User: What is the target, and where does the binder sit?

Advisor: It is a YrhB family protein from Streptomyces, possibly a single domain of it. The binder, a nanobody, faces a site made of helices, strands and loops.

User: Here is the target: MIEESRARELAEEFAKGYSLEMEFAIMPRPPVRRGDIAYFGCQSATFLRTRNWRDMAVGGGPVAVNLVTGECRMLGADEAAEMEL

And the starting nanobody: QVQLVESGGGLVQAGDSLRLSCAASGRTFSILYMGWFRQAPGKERERVASILRTFSLIDYADSVKGRFTISRDNAKRTLYLQMNTLKPEDTAVYYCAALDTSGNAYWGQGTQVTVSS

Co-folded model of the target and the binder:
């Protein structure tokens, strides 16, 4: 299985390239693990720098990293809410 | 869709403590961010403390760091602000705020905190 530090690197690369309109970044917080999936908190890079809520992205759900395959995906806001993430 | 009601304000002396509460009701499961803001007379509203939902990213204004503590009771859907070692400079109307997953912002009506020297 992929170690957490490597999974974080994959999530960071995925988030940075995710959106044409906004750069996303991974929160400086531990992931939530559920089975073989690690969920990394994700937010606009601007908000993580400024901490101004006006800079928050509302569609930047957690990044899910499959610890077996290394595949990444961005959760939608409604999906994340239902998963309590 | 989300209603916020603050309580716990009052008149206290410098050095005292107060705990503010913000009761949330309605569609609270969609809240991403909750925070406390304050506005003193003649000044702009400023963030005091904030918390993101599941990854618990907490921020404080420099002026309150070490004195104030934000916390949340998810079962009661209540946000708290514990304010210790209060100073006259902390006198303001304190507002609870929330941001949901659709980008809507919600504000309470505010609670007055007055700290006499």
């Amino acid at each position: 299985m992929i170690e957490e530090s490597r999974a974080r690197e994959l999530a960071e690369e995925f988030a940075k390239g995710y959106s044409l309109e906004m750069e996303f970044a991974i929160m400086p917080r531990p992931p939530v693990r559920r089975g073989d999936i690690a969920y990394f908190g994700c937010q606009s890079a601007t908000f993580l720098r400024t901490r101004n809520w006006r800079d928050m992205a509302v569609g930047g759900g957690p990044v899910a990293v499959n610890l077996v395959t290394g595949e990444c995906r961005m959760l939608g806001a409604d999906e994340a809410a239902e998963m309590e993430l | 869709q989300v209603q916020l009601v603050e309580s716990g304000g009052g008149l206290v002396q410098a050095g005292d403590s107060l705990r503010l509460s913000c009761a949330a009701s309605g569609r609270t499961f969609s809240i991403l961010y909750m925070g406390w803001f304050r506005q003193a007379p003649g000044k702009e509203r400023e963030r005091v403390a904030s918390i993101l939902r599941t990854f618990s990213l907490i921020d404080y204004a420099d002026s309150v760091k070490g004195r104030f503590t934000i916390s949340r009771d998810n079962a009661k859907r209540t946000l708290y602000l514990q304010m210790n070692t209060l100073k006259p400079e902390d006198t303001a109307v304190y507002y609870c705020a929330a941001l949901d997953t659709s980008g809507n912002a919600y504000w309470g009506q505010g609670t007055q905190v007055t700290v006499s020297s």

How are candidates judged?

Advisor: Each is compared with the incumbent, the best design so far. All structures and outcomes come from computer predictions, and none is measured. Numbering runs sequentially along each chain, without an antibody scheme, and replacements are always in the binder.

User: What does S56L in CDR2 do?

Advisor: S56 has no consistent contact with the target. With leucine, computed binding is about level, so the starting design remains the incumbent. L56 only grazes target R29, probably burying too little surface to matter.

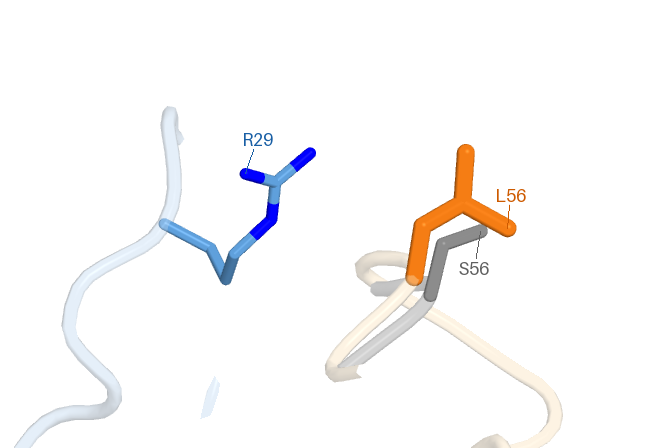
S56L near target R29, with the old side chain gray, the new one orange and target residues blue. Only one of the repeated predictions is pictured each time, with dashes for its possible hydrogen bonds; some don't hold up in repeat predictions, and the text doesn't count them.

User: And L57I next door?

Advisor: L57 rests against target R51. The modelled interaction gets weaker, and leucine stays. Isoleucine touches target M27 and R29 instead, while binder F55 loses target P62. Branching closer to the backbone may shift the loop.

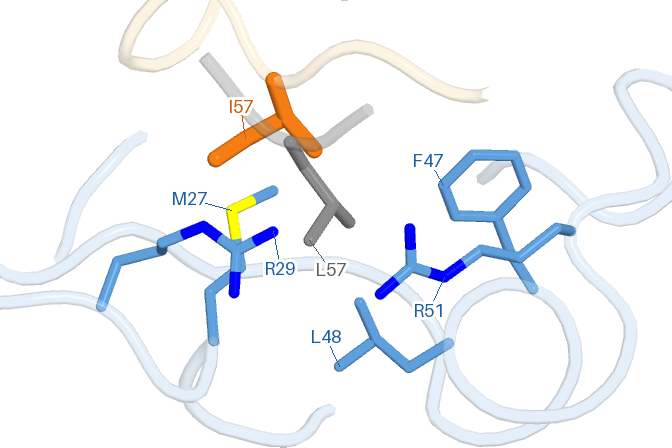
L57I with target M27, R29, F47, L48 and R51.

User: What about G103F in CDR3?

Advisor: G103 just brushes target V58. Computed binding goes down sharply, and the replacement is dropped. No reliable pose emerges, so the cause is uncertain; the loop may need glycine's flexibility or lack room for a ring.

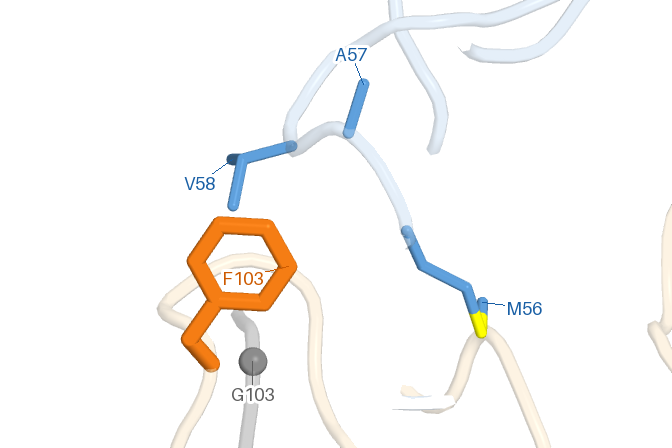
G103F with target M56, A57 and V58.

User: How does D59S fare?

Advisor: D59, in CDR2, lies against target R51 and forms a salt bridge with it. Serine is expected to hurt badly and is not kept. The binder's placement becomes uncertain, plausibly because a short, neutral side chain cannot supply that charge pairing.

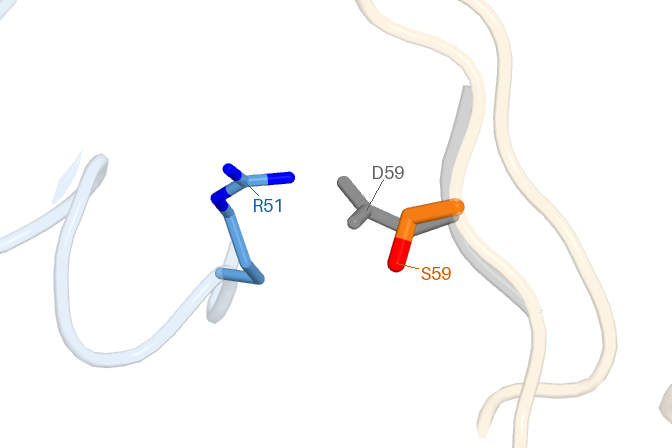
D59S laid onto the earlier design's pose, beside target R51.

User: What happens with L99K?

Advisor: L99, in CDR3, contacts target W53 and M56. The modelled interaction gets stronger, making this the incumbent. Lysine still lies against W53 and adds a hydrogen bond to its backbone. Binder L57 gains target P28, while binder L32 loses target V58. The likely benefit is a long carbon chain for packing that ends in a hydrogen bond donor.

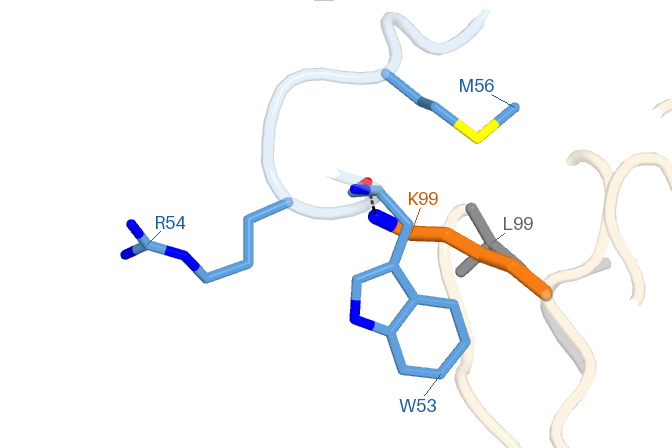
L99K with target W53, R54 and M56.

User: Suppose S56L, D59E and A105M come together?

Advisor: In this incumbent S56 grazes target R29, D59 pairs with target R51, and A105 in CDR3 touches target W53. Computed binding falls steeply, so none is retained. There is no trustworthy pose. Glutamate keeps the charge with a longer reach and methionine adds bulk, but the blame cannot be assigned.

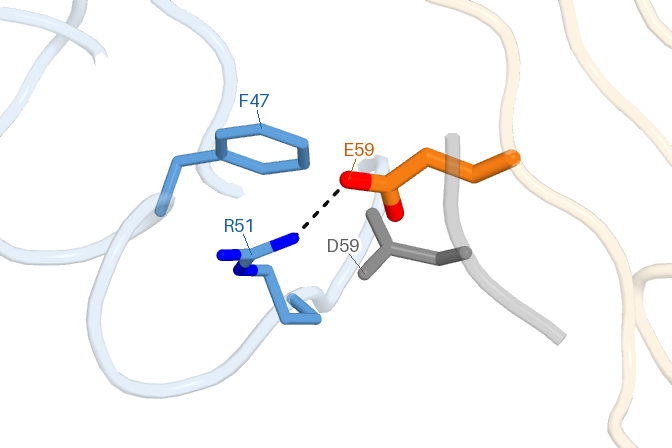
D59E, one of this candidate's replacements, with target F47 and R51.

User: And A105L alone?

Advisor: It enlarges the alanine that meets target W53. The modelled interaction gets much weaker, and alanine stays. Without a dependable pose the reason is a guess, but space beside the tryptophan may be tight.

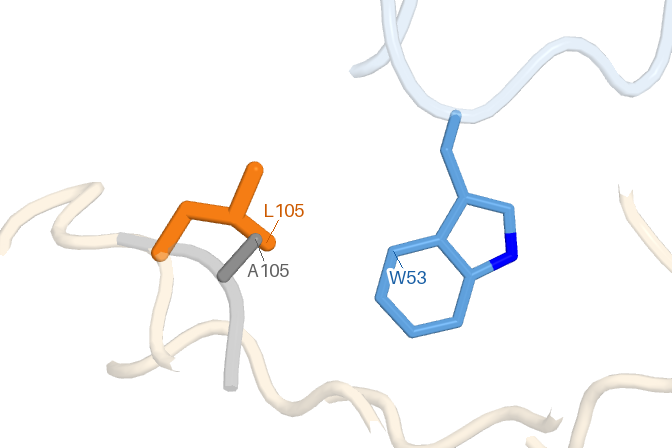
A105L beside target W53.

User: What does L57S do?

Advisor: L57 now lies across target M27, P28, R29 and R51. This replacement is expected to hurt greatly and is set aside. Serine keeps only R29. Binder L32 regains target V58 and binder R53 bonds to the backbone of target A77, but binder R47 and T54 lose their hydrogen bonds to the backbones of target R51 and L85. Leucine seems to help seat the whole loop.

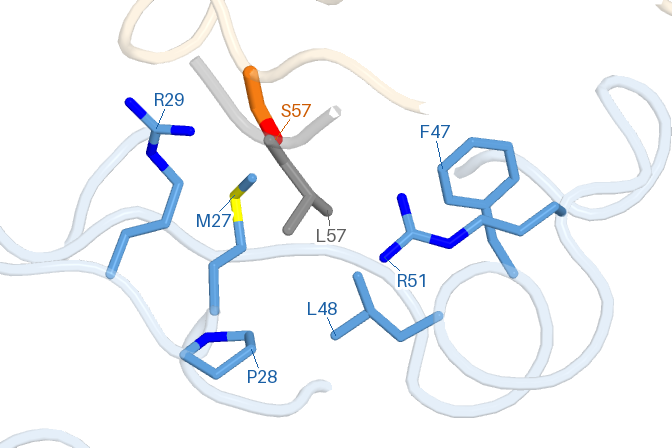
L57S with target M27, P28, R29, F47, L48 and R51.

User: How about Y33L in CDR1?

Advisor: Y33 presses on target W53 and M56. Computed binding goes far down, so tyrosine remains. Leucine keeps both contacts and adds target F47, and binder S50 reaches W53, yet binder A105 and W107 lose that tryptophan. The aromatic ring may hold W53 where the other binder residues can meet it.

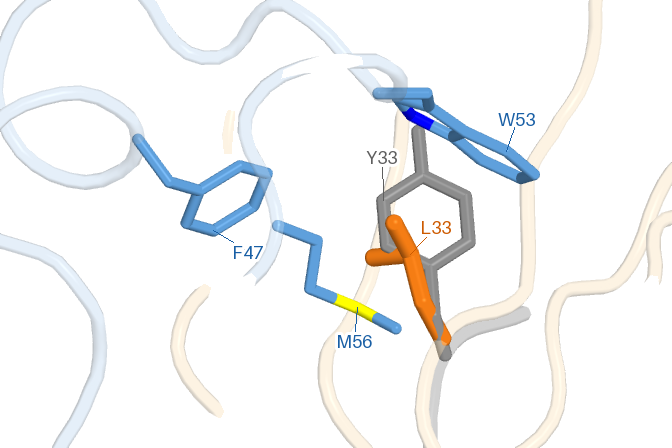
Y33L with target F47, W53 and M56.

User: What comes of R53T?

Advisor: Binder R53, in CDR2, only skims target A80, A81 and L85. Computed binding goes up, and this candidate becomes the incumbent. Threonine makes no lasting contact itself. Binder T54 loses its hydrogen bond to target L85, while binder F55 now rests on L85 and bonds with it backbone to backbone. The gain looks indirect: removing a long side chain may let the loop settle.

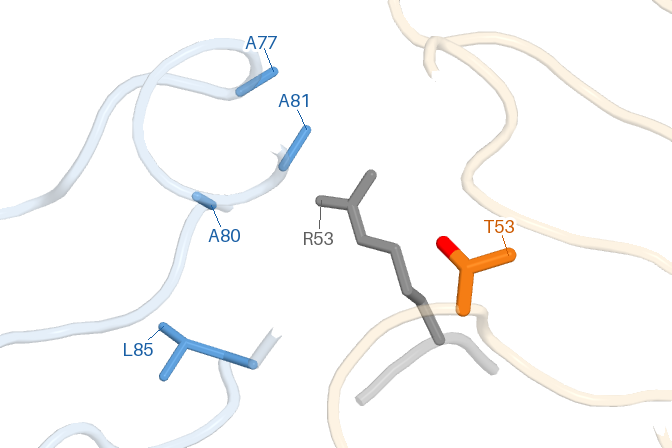
R53T with target A77, A80, A81 and L85.

User: And Y33G?

Advisor: This removes the ring lying on target W53 and M56. The modelled interaction gets far weaker, leaving the incumbent in place. Glycine hardly reaches W53. Binder K99 picks up M56, but binder L52, L57 and A105 lose target M27, P28 and W53 respectively. The gap probably loosens the surrounding packing.

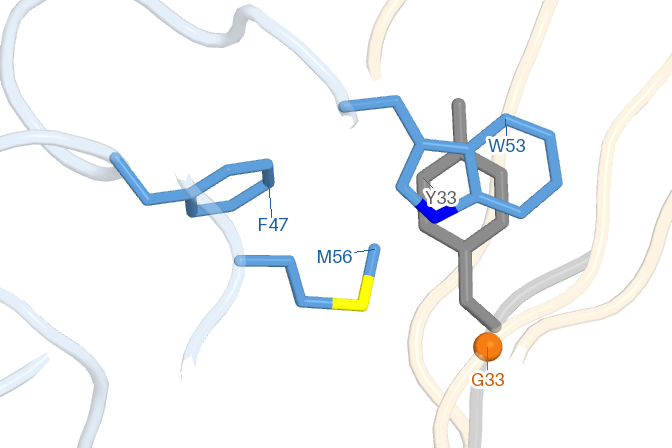
Y33G with target F47, W53 and M56.

User: What about F29L, K99E and A105N together?

Advisor: Binder F29, in CDR1, brushes target A81. K99 and A105 touch target W53, with K99 also bonding to its backbone. The set is expected to hurt severely and is discarded. No convincing pose results. Glutamate reverses the charge and cannot donate lysine's hydrogen bond, though either other replacement could contribute.

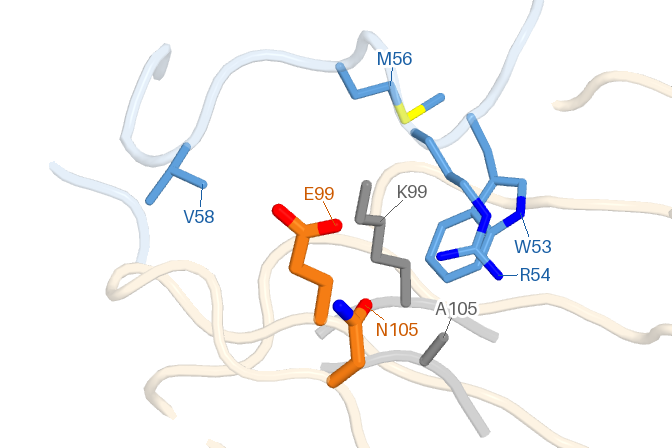
K99E and A105N with target W53, R54, M56 and V58.

User: How do Y33V, F55M and G103F fare as a group?

Advisor: Y33 covers target W53 and M56, and G103 grazes target V58. F55, in CDR2, nestles among target P31, V32, Y39, F40, G41, P62 and L85, with backbone hydrogen bonds to R29 and L85. Computed binding drops heavily, and nothing carries forward. The pose is unresolved. G103F is already damaging alone and two interface rings disappear, so the cost of F55M itself is unknown.

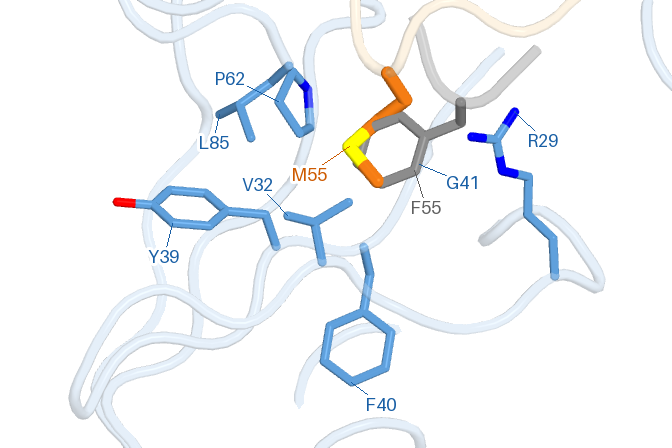
F55M with target R29, V32, Y39, F40, G41, P62 and L85.

User: And L52T with T101S and A105S?

Advisor: L52, in CDR2, touches target M27, F47 and M56. In CDR3, T101 meets target A77 and A105 meets target W53. The trio is expected to help, and all three enter the incumbent. T52 keeps M27 and F47, S101 only skims V58 and A77, and S105 stays on W53. Binder F29 gains target D78, Y33 gains target F47, and K99 touches target M56. Trimming side chains may let neighbours fit closer, but no single replacement can be credited.

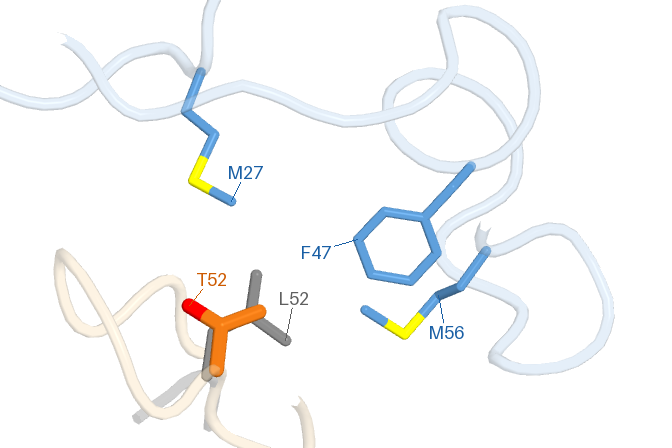
L52T with target M27, F47 and M56.

User: What do T52L, K99L and S102K do together?

Advisor: T52 touches target M27 and F47, K99 contacts target W53 and M56 and holds its hydrogen bond, and S102 in CDR3 grazes target V58. The modelled interaction is essentially unchanged, so the incumbent stands. L52 regains M56, L99 keeps the packing without the bond, and K102 still only grazes V58. Binder F29 and Y33 lose target D78 and F47, while binder S30 touches target A77 and bonds to D78, and binder L32 regains V58. These gains and losses may cancel.

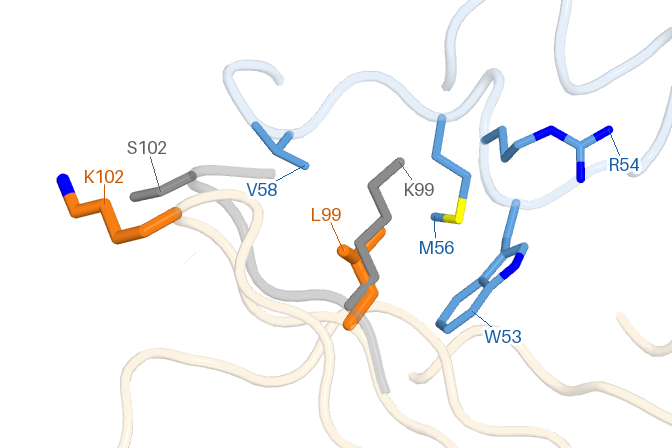
K99L and S102K with target W53, R54, M56 and V58.

User: What about L57G?

Advisor: L57 still spans target M27, P28, R29 and R51. Computed binding goes down a long way, and leucine is retained. Glycine yields no credible pose. As with serine, losing the nonpolar side chain probably leaves this patch unfilled.

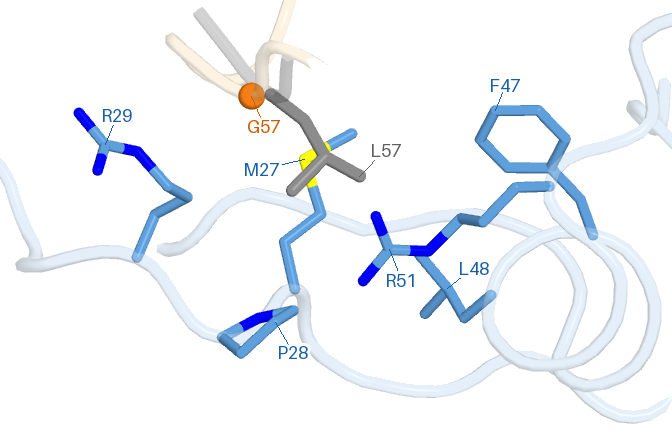
L57G laid onto the earlier design's pose, with target M27, P28, R29, F47, L48 and R51.

User: And T52R, L57I and S101W combined?

Advisor: T52 sits on target M27 and F47, L57 covers the patch just described, and S101 skims target V58 and A77. The modelled interaction gets much weaker, and the candidate is dropped. Its placement is unreliable. L57I is unfavorable alone in the starting design, and two bulky newcomers may add crowding, but their shares cannot be separated.

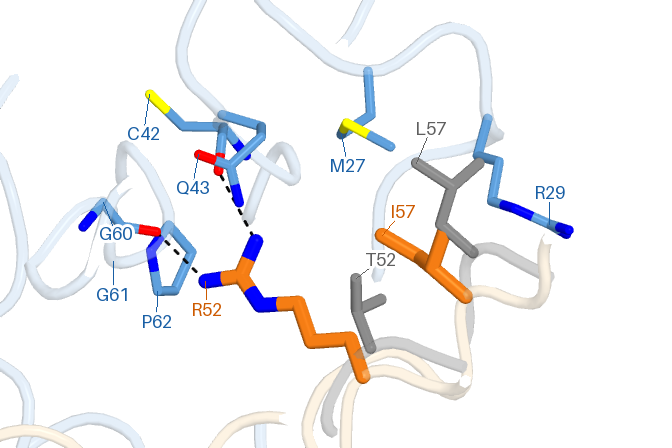
L57I and T52R with target M27, R29, C42, Q43, G60, G61 and P62.

User: How does K99S do?

Advisor: K99 lies along target W53 and M56 and bonds to the W53 backbone. Serine is expected to hurt a great deal, so lysine stays. No firm pose is found. Since leucine also serves here, the likely problem is lost reach and packing, beyond the hydrogen bond alone.

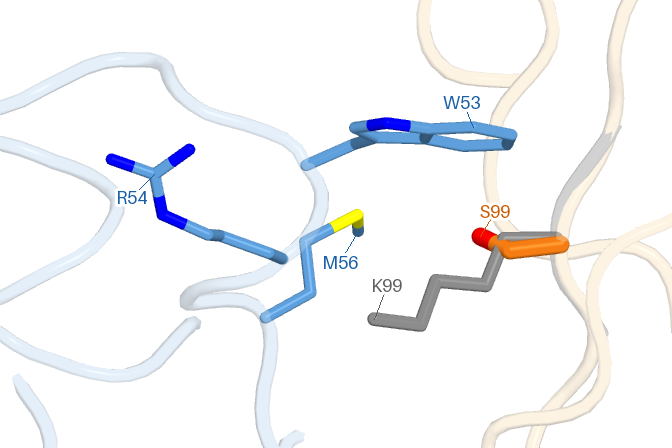
K99S laid onto the earlier design's pose, with target W53, R54 and M56.

User: And Y33S?

Advisor: Y33 now touches target F47, W53 and M56. Computed binding goes down markedly, and tyrosine is kept. Serine hydrogen bonds to W53 and still meets it and M56, but binder T52 loses F47, and binder S105 and W107 lose W53. A new polar bond apparently cannot replace the ring's support.

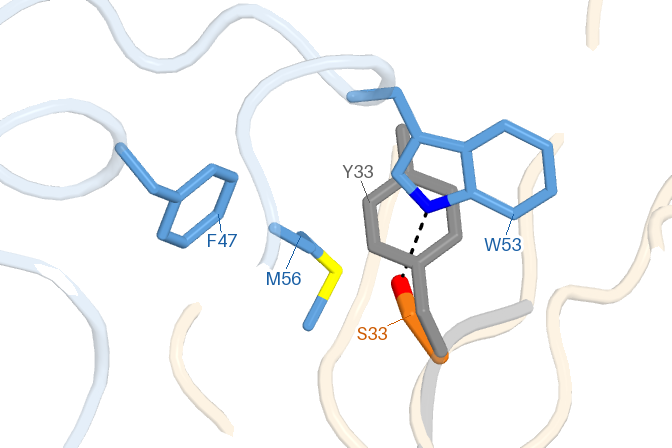
Y33S with target F47, W53 and M56.

User: Which design is best overall?

Advisor: The one carrying L52T, R53T, L99K, T101S and A105S. Its predicted binding is far stronger than the starting design's, and its interface is modelled with confidence.

Its sequence is: QVQLVESGGGLVQAGDSLRLSCAASGRTFSILYMGWFRQAPGKERERVASITTTFSLIDYADSVKGRFTISRDNAKRTLYLQMNTLKPEDTAVYYCAAKDSSGNSYWGQGTQVTVSS

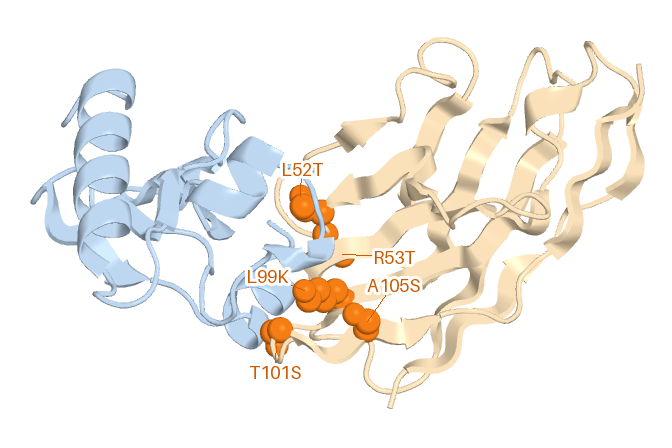
The final complex, with the target pale blue, the binder pale orange and side chains that differ from the start as orange spheres.

User: So what does this target want from a binder?

Advisor: The predictions favor a close fit around target W53, formed by binder Y33, F37, A97, K99, S105 and W107. Position 33 prefers tyrosine to every smaller residue tried. Position 99 needs length and a carbon chain to pack with: lysine beats leucine in the direct comparison and adds a hydrogen bond. Position 105 appears to suit something small, alanine or serine.

In CDR2, they favor leucine at 57 across target M27, P28, R29 and R51, and aspartate at 59 to pair with R51, whose backbone also bonds to binder R47. Binder F55 fills a largely nonpolar patch around target V32, Y39, F40 and P62, though it is never varied alone. Threonine is preferred to arginine at binder 53, while the support for T52 and S101 comes only from a combination.

They argue against bulk at binder 103 or 105, against shrinking 33, 57 or 99, and against removing the charge at 59. A new contact is not expected to help when it costs the packing around target W53.